Mutations in a nanobody directed at glucosamine 6-phosphate N-acetyltransferase

The target was glucosamine 6-phosphate N-acetyltransferase from Aureobasidium pullulans.

Target sequence: MKTKGKEWYHCIVIDDGEKIIGAATMIVDRKFIQNFTTIAHVEEVCISSSHQKQGLGLLLINALNALAMESLGVDKLILNCSEDNVGFYEKCGYERAGVQMRVERKKKK

Starting nanobody, numbered sequentially along the chain: QVQLQESGGGLVQAGGSLRLSCAASGYSLSYLDMGWYRQAPGKEREFVAAITTSGITEYADSVKGRFTISRDNAKNTVYLQMNSLKPEDTAVYYCAALTPGRRLRRYWGQGTQVTVSS

Predicted complex (target, then binder):
Amino acid sequence: MKTKGKEWYHCIVIDDGEKIIGAATMIVDRKFIQNFTTIAHVEEVCISSSHQKQGLGLLLINALNALAMESLGVDKLILNCSEDNVGFYEKCGYERAGVQMRVERKKKK
Amino acid sequence: QVQLQESGGGLVQAGGSLRLSCAASGYSLSYLDMGWYRQAPGKEREFVAAITTSGITEYADSVKGRFTISRDNAKNTVYLQMNSLKPEDTAVYYCAALTPGRRLRRYWGQGTQVTVSS
């Protein structure tokens, strides 16, 4: 039986009977600053290029949200997306919450 | 195993309306994300509409405003109301279901023919 080493990482796939045509992943994290609120970070969302425009993104995210909130007790899901995808995620129940900031290691060589 | 049976197809004049039904068996509809797809002769199967277990819908651009997907969990049936039909809507219409879990499996119905005459 697999144990707790897998509880922070979750993947949902779409199986079209012959191959995997979509996948989404999330990282489950417990935040101490919000009274131990459990947050899932949605990371990799992809649909096979040959199966795009088939409504699969909506179905995949709906399934991921249900797994997180109904089965795993996650209190909120967060993600980063391009401006072009904001409308899609709003339809999936997400709202704008902030902006991504980053710094990258400078190339020394 | 999810089994899906479409019905309600037929011949209709342009501008007319038709309601397709998809009866699910072997699984409760309340746990299924459902969709409608169509395939015209010589073309690839294309997306028409989808509805999640929570009732969120999505439509292909070509049918927005004319088609409505809905579900009746008590009857274990999903519907596609098609209004303002055009000859280019002529196709075999397929119902599809996605079962829940970490591996979402897609199941297909047998299809129902819709023919829109001009």

Every structure and every effect on binding below was predicted by computer, and none was measured.

Variant 1. Applied to the starting design, the first reference, leucine 104 to tryptophan was predicted to disfavor binding strongly. Leu104, in the binder's CDR3, had nestled between target strand residues Ile12 and Ile14 and helix residues Leu60 and Ala63, while its backbone hydrogen-bonded to the target's Val13 and Asp15. With tryptophan, no reliable binding arrangement emerged. The indole was probably too large for this hydrophobic pocket, and the mutation was dropped.

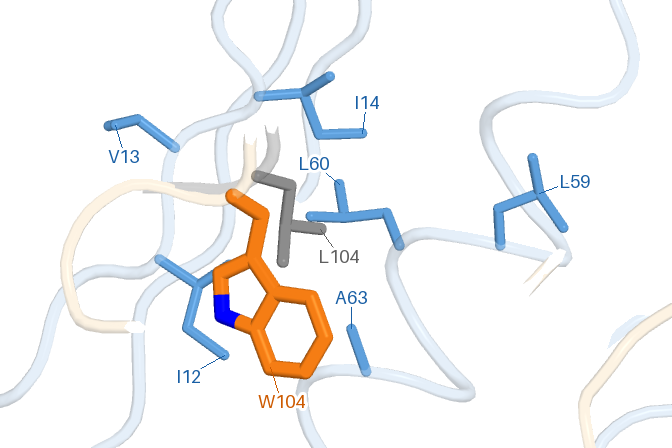
Leucine 104 to tryptophan near target Ile12, Ile14, Leu60 and Ala63, with the old side chain gray, the new one orange and target residues blue. Here and below, any dashes link polar atoms that lie close in one sampled model; a bond that most other predictions lack is treated as absent in the text.

Variant 2. In a quick computational pass, leucine 104 to phenylalanine seemed to hurt binding severely. Again the complex could not be modelled with confidence. Phenylalanine is smaller than tryptophan and lacks its polar NH, so greasiness alone was evidently not enough. The pocket appeared to suit a branched aliphatic chain better than a rigid ring, and leucine stayed.

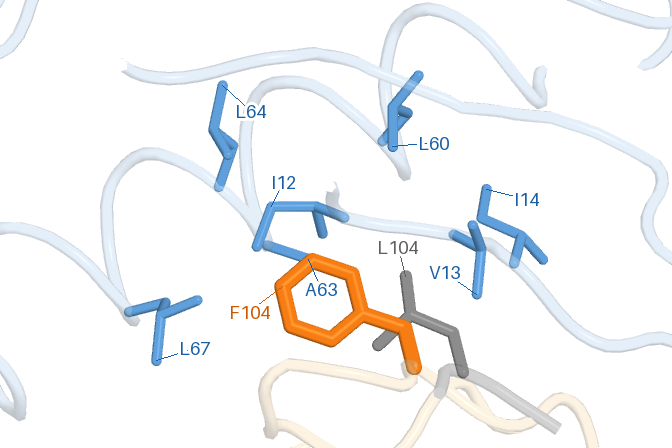
Leucine 104 to phenylalanine among target Ile12, Ile14, Leu60, Ala63 and Leu64.

Variant 3. For glycine 101 to arginine, predicted binding was far lower. This CDR3 glycine had only grazed the target's Ile12, and the variant gave no dependable pose, so contacts offered little explanation. Glycine can adopt backbone angles that other residues resist, and the loop may have needed that freedom. It was retained.

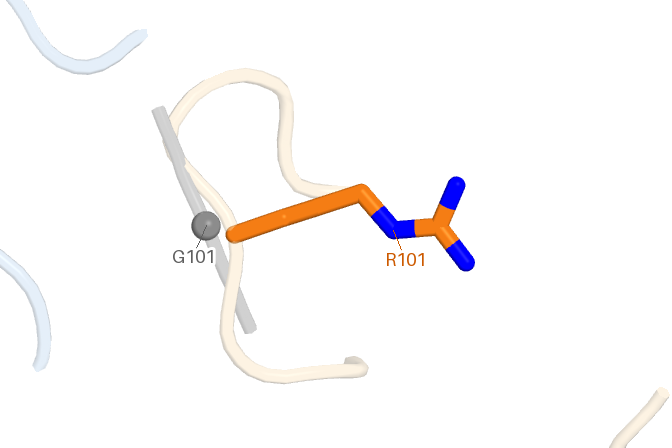
Glycine 101 to arginine, with no target residue near enough to draw.

Variant 4. Modelled binding under arginine 106 to glutamate was impaired. The CDR3 arginine had made a salt bridge with the target's Asp16 and a hydrogen bond to its Gln54. Glutamate lost both, although it still touched Asp16 and kept the backbone hydrogen bonding with target Asp15. A negative charge beside these aspartates was probably unwelcome, and the reference was unchanged.

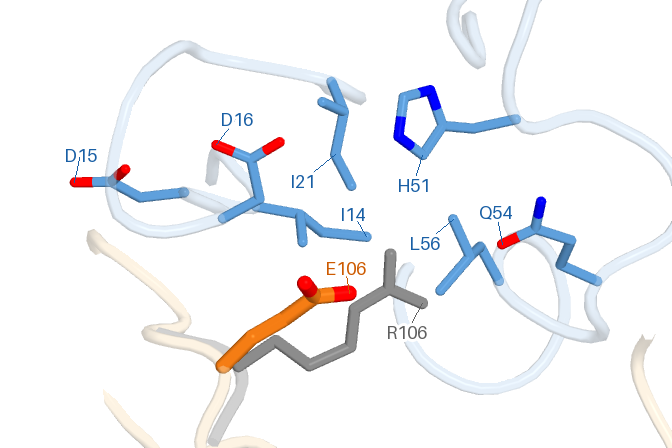
Arginine 106 to glutamate beside target Asp15, Asp16 and Gln54.

Variant 5. With glycine 101 to isoleucine introduced, the predicted affinity fell sharply. No trustworthy pose replaced the one in which glycine brushed target Ile12. A hydrophobic side chain had now fared as poorly as a charged one, which suggested a constraint on space or loop shape. Glycine stayed.

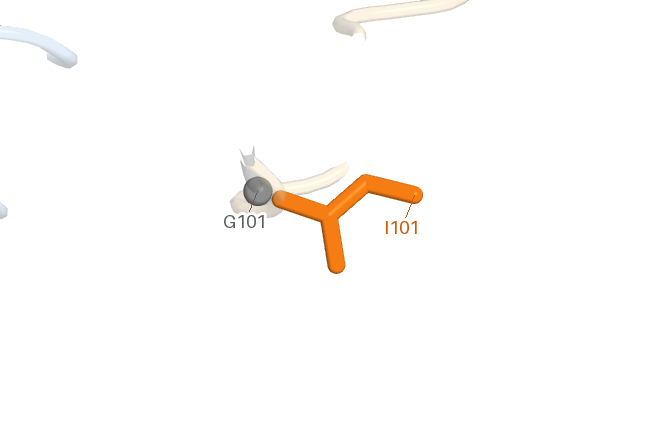
Isoleucine in place of glycine 101, with no target residue within drawing range.

Variant 6. Applied to the reference, alanine 50 to valine was predicted to favor binding. The CDR2 alanine had scarcely reached the target's Leu59, whereas valine rested against both Leu59 and Gly55. Its extra methyl groups plausibly filled a gap at the start of the target helix. Elsewhere, binder Tyr37 lost its packing with target Gln54, binder Arg106 lost its hydrogen bond to that residue, and binder Glu58 eased away from target Leu58. Despite these losses, the variant became the reference.

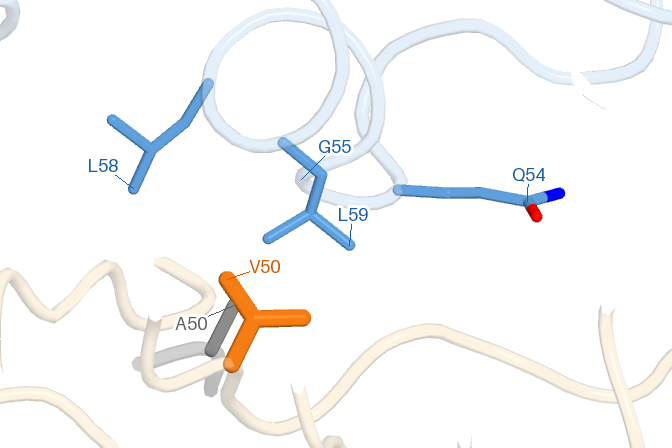
Alanine 50 to valine facing target Gln54, Gly55, Leu58 and Leu59.

Variant 7. A quick look at serine 54 to alanine suggested it was binding-neutral in the prediction. The CDR2 serine had been in marginal contact with target Asn62, and alanine made no consistent contact. The hydroxyl apparently contributed little in this design, and the mutation was not carried forward.

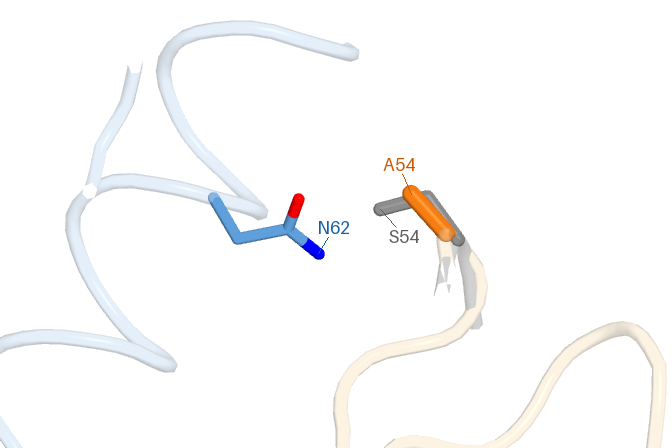
Serine 54 to alanine near target Asn62.

Variant 8. For isoleucine 56 to glutamine, computed binding was steady. The CDR2 isoleucine had leaned against target Leu58 and Lys91. Glutamine instead hydrogen-bonded to the target's Asn62 and Lys91 backbone, while binder Arg105 gained a salt bridge with target Asp15. The polar contacts seemed to compensate for the lost packing without surpassing it, so isoleucine remained.

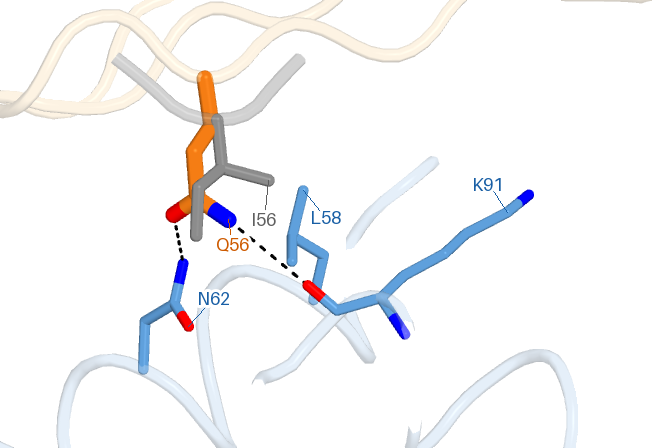
Isoleucine 56 to glutamine among target Leu58, Asn62 and Lys91.

Variant 9. Predicted binding under arginine 106 to serine was weakened. Serine kept the backbone pairing with target Asp15 but lost the salt bridge to Asp16. Since a neutral replacement had now cost binding as well as an acidic one, repulsion could not be the whole explanation. Arginine's length or positive charge probably helped in itself, and it was kept.

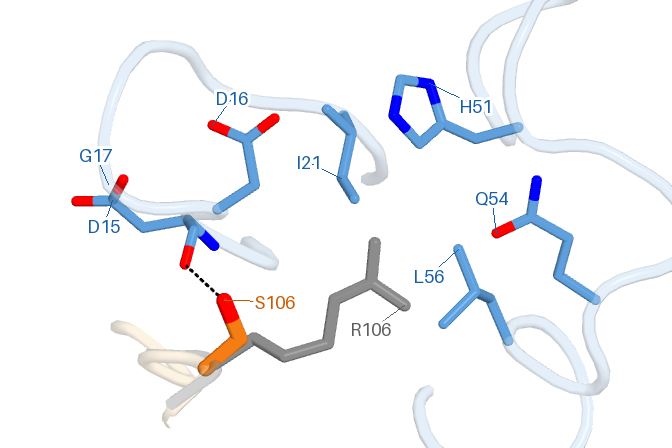
Arginine 106 to serine alongside target Asp15, Asp16 and Gln54.

Variant 10. With threonine 99 to serine and glycine 101 to threonine introduced together, the expected affinity fell. Neither new CDR3 residue held a lasting contact, but the rest of the loop was affected. Binder Leu104 lost its packing with target Val13. Binder Arg106 gave up its bonds to target Asp15 and Asp16 and engaged Gln54 and Leu56 instead. The result fitted the earlier sensitivity of position 101, although the two mutations could not be separated. Both were discarded.

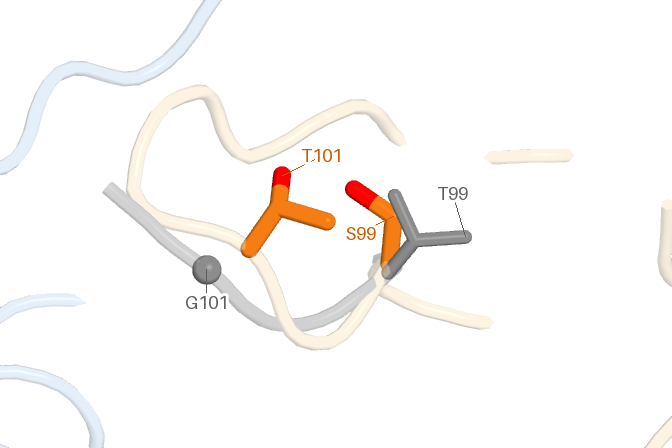
Threonine 99 to serine and glycine 101 to threonine, with no target residue close enough to show.

Variant 11. Applied together to the reference, proline 100 to leucine and arginine 102 to tryptophan favored binding in the model. In CDR3, proline had made no stable contact, while leucine reached target Ala63. Arg102 had hydrogen-bonded to target His10 and touched Leu67. Tryptophan gave up that bond but spread across the target's His10, Ile12, Leu64, Leu67 and Leu72, preserving the backbone pairing with Val13. This largely hydrophobic patch seemed well suited to a broad ring. Binder Thr53 and Ser54 also gained hydrogen bonds to target Asn62, while binder Leu104 lost its packing with Val13. Neither mutation could be credited alone, and both entered the reference.

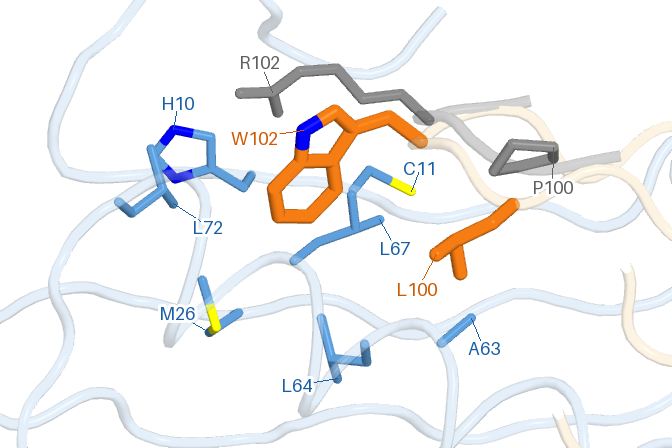
Proline 100 to leucine and arginine 102 to tryptophan near target His10, Ala63, Leu64, Leu67 and Leu72.

Variant 12. On a quick computed pass, aspartate 33 to glutamate seemed to help binding. Both versions of this CDR1 residue lay against target Leu59 and hydrogen-bonded to Asn62, so the local contacts did not explain the gain. The differences were in CDR3, where Leu98 reached target Ile14, Leu104 regained target Val13, and Arg105 formed a salt bridge with target Asp15. Binder Arg106 lost its salt bridge with target Asp16, which suggested that this pairing was dispensable. The longer side chain may have let the binder settle slightly differently. This variant became the reference.

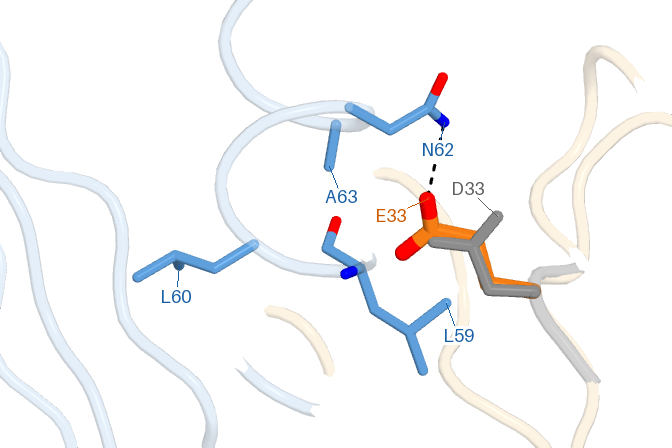
Aspartate 33 to glutamate next to target Leu59 and Asn62.

Variant 13. For threonine 57 to valine, modelled binding was essentially unchanged. This CDR2 position hydrogen-bonded to target Lys91 through its backbone, which valine did equally well. The hydroxyl appeared unnecessary, but removing it brought no advantage, and threonine stayed.

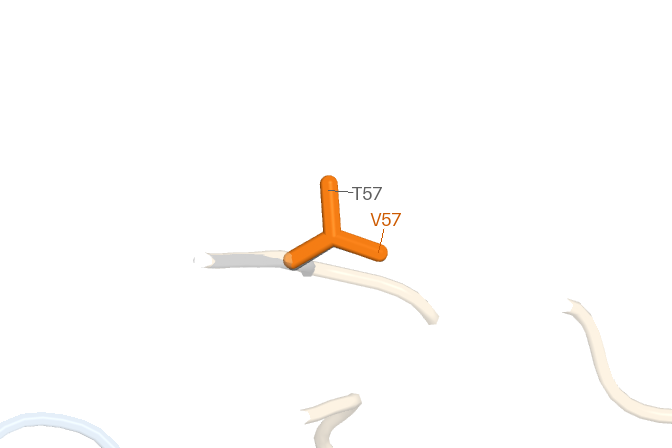
Threonine 57 to valine, with no target residue near enough to appear.

Variant 14. Under glutamate 58 to isoleucine combined with leucine 98 to isoleucine, predicted binding was impaired. In CDR2, Ile58 packed against target Leu58 and Lys91, which glutamate had only skimmed. In CDR3, Ile98 kept target Leu59 but lost Ile14. Binder Leu104 also slipped from target Val13, and binder Arg106 lost both its backbone pairing with target Asp15 and its contact with Asp16. Loosening along the target strand may have outweighed the new packing, although neither mutation was tested alone. The pair was dropped.

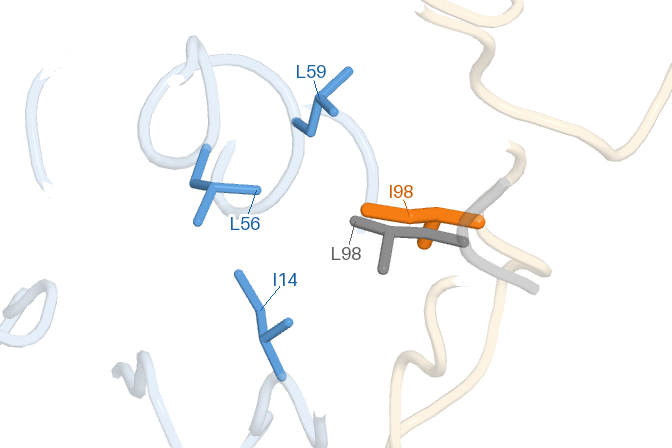
Leucine 98 to isoleucine near target Ile14, Leu56 and Leu59.

Variant 15. With isoleucine 51 to methionine introduced, the computed affinity held steady. Both CDR2 residues made only glancing contact with target Leu59, and binder Leu104 lost its packing with target Val13 at no evident cost. This position usually faces a nanobody's own core, which would leave it little to offer the target. Isoleucine was retained.

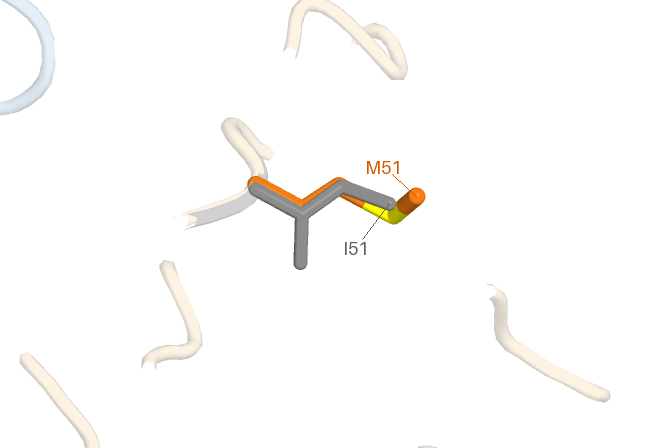
Isoleucine 51 to methionine, with no target residue close enough to draw.

Variant 16. Applied to the reference, threonine 57 to phenylalanine with arginine 105 to leucine was predicted to be binding-neutral. Binder Phe57 kept the backbone hydrogen bond to target Lys91, as valine had. In CDR3, Leu105 replaced the salt bridge to target Asp15 with simple packing. That bridge seemed inessential, unless the two mutations offset each other. Neither was adopted.

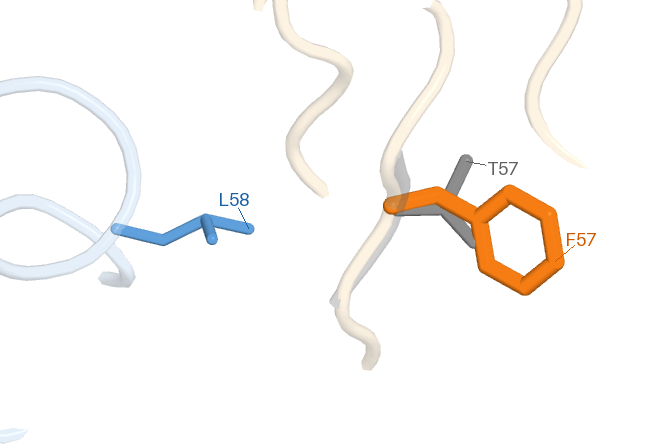
Threonine 57 to phenylalanine near target Leu58.

The best design overall was variant 12, which was predicted to bind far better than the start, with a confidently modelled interface. It carried aspartate 33 to glutamate, alanine 50 to valine, proline 100 to leucine and arginine 102 to tryptophan.

Final sequence: QVQLQESGGGLVQAGGSLRLSCAASGYSLSYLEMGWYRQAPGKEREFVAVITTSGITEYADSVKGRFTISRDNAKNTVYLQMNSLKPEDTAVYYCAALTLGWRLRRYWGQGTQVTVSS

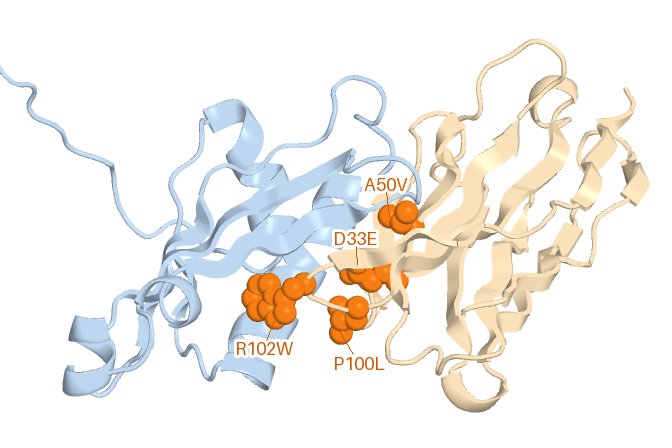
The final complex, with the target pale blue, the binder pale orange and the side chains that differ from the start as orange spheres.

The predictions favored a binder whose CDR3 backbone paired with the target strand at Val13 and Asp15 while hydrophobic side chains filled the groove between that strand and the neighboring helix. Binder position 104 called for leucine, and positions 100 and 102 did well as a leucine and tryptophan pair. Binder Leu98 bridged target Ile14 and Leu59, and valine at binder position 50 covered target Gly55 and Leu59.

At the polar margins, the models preferred glutamate at binder position 33, which shared target Asn62 with binder Thr53 and Ser54. They also preferred arginine at 106, beside the target's Asp15 and Asp16, where binder Arg103 and Arg105 supplied the final salt bridges to Asp15. Binder positions 51, 56 and 57 tolerated the replacements tried. The changes to avoid, on these predictions, were aromatic rings at 104, replacement of Gly101, an acidic or short polar residue at 106, and combinations that loosened CDR3 from the target strand.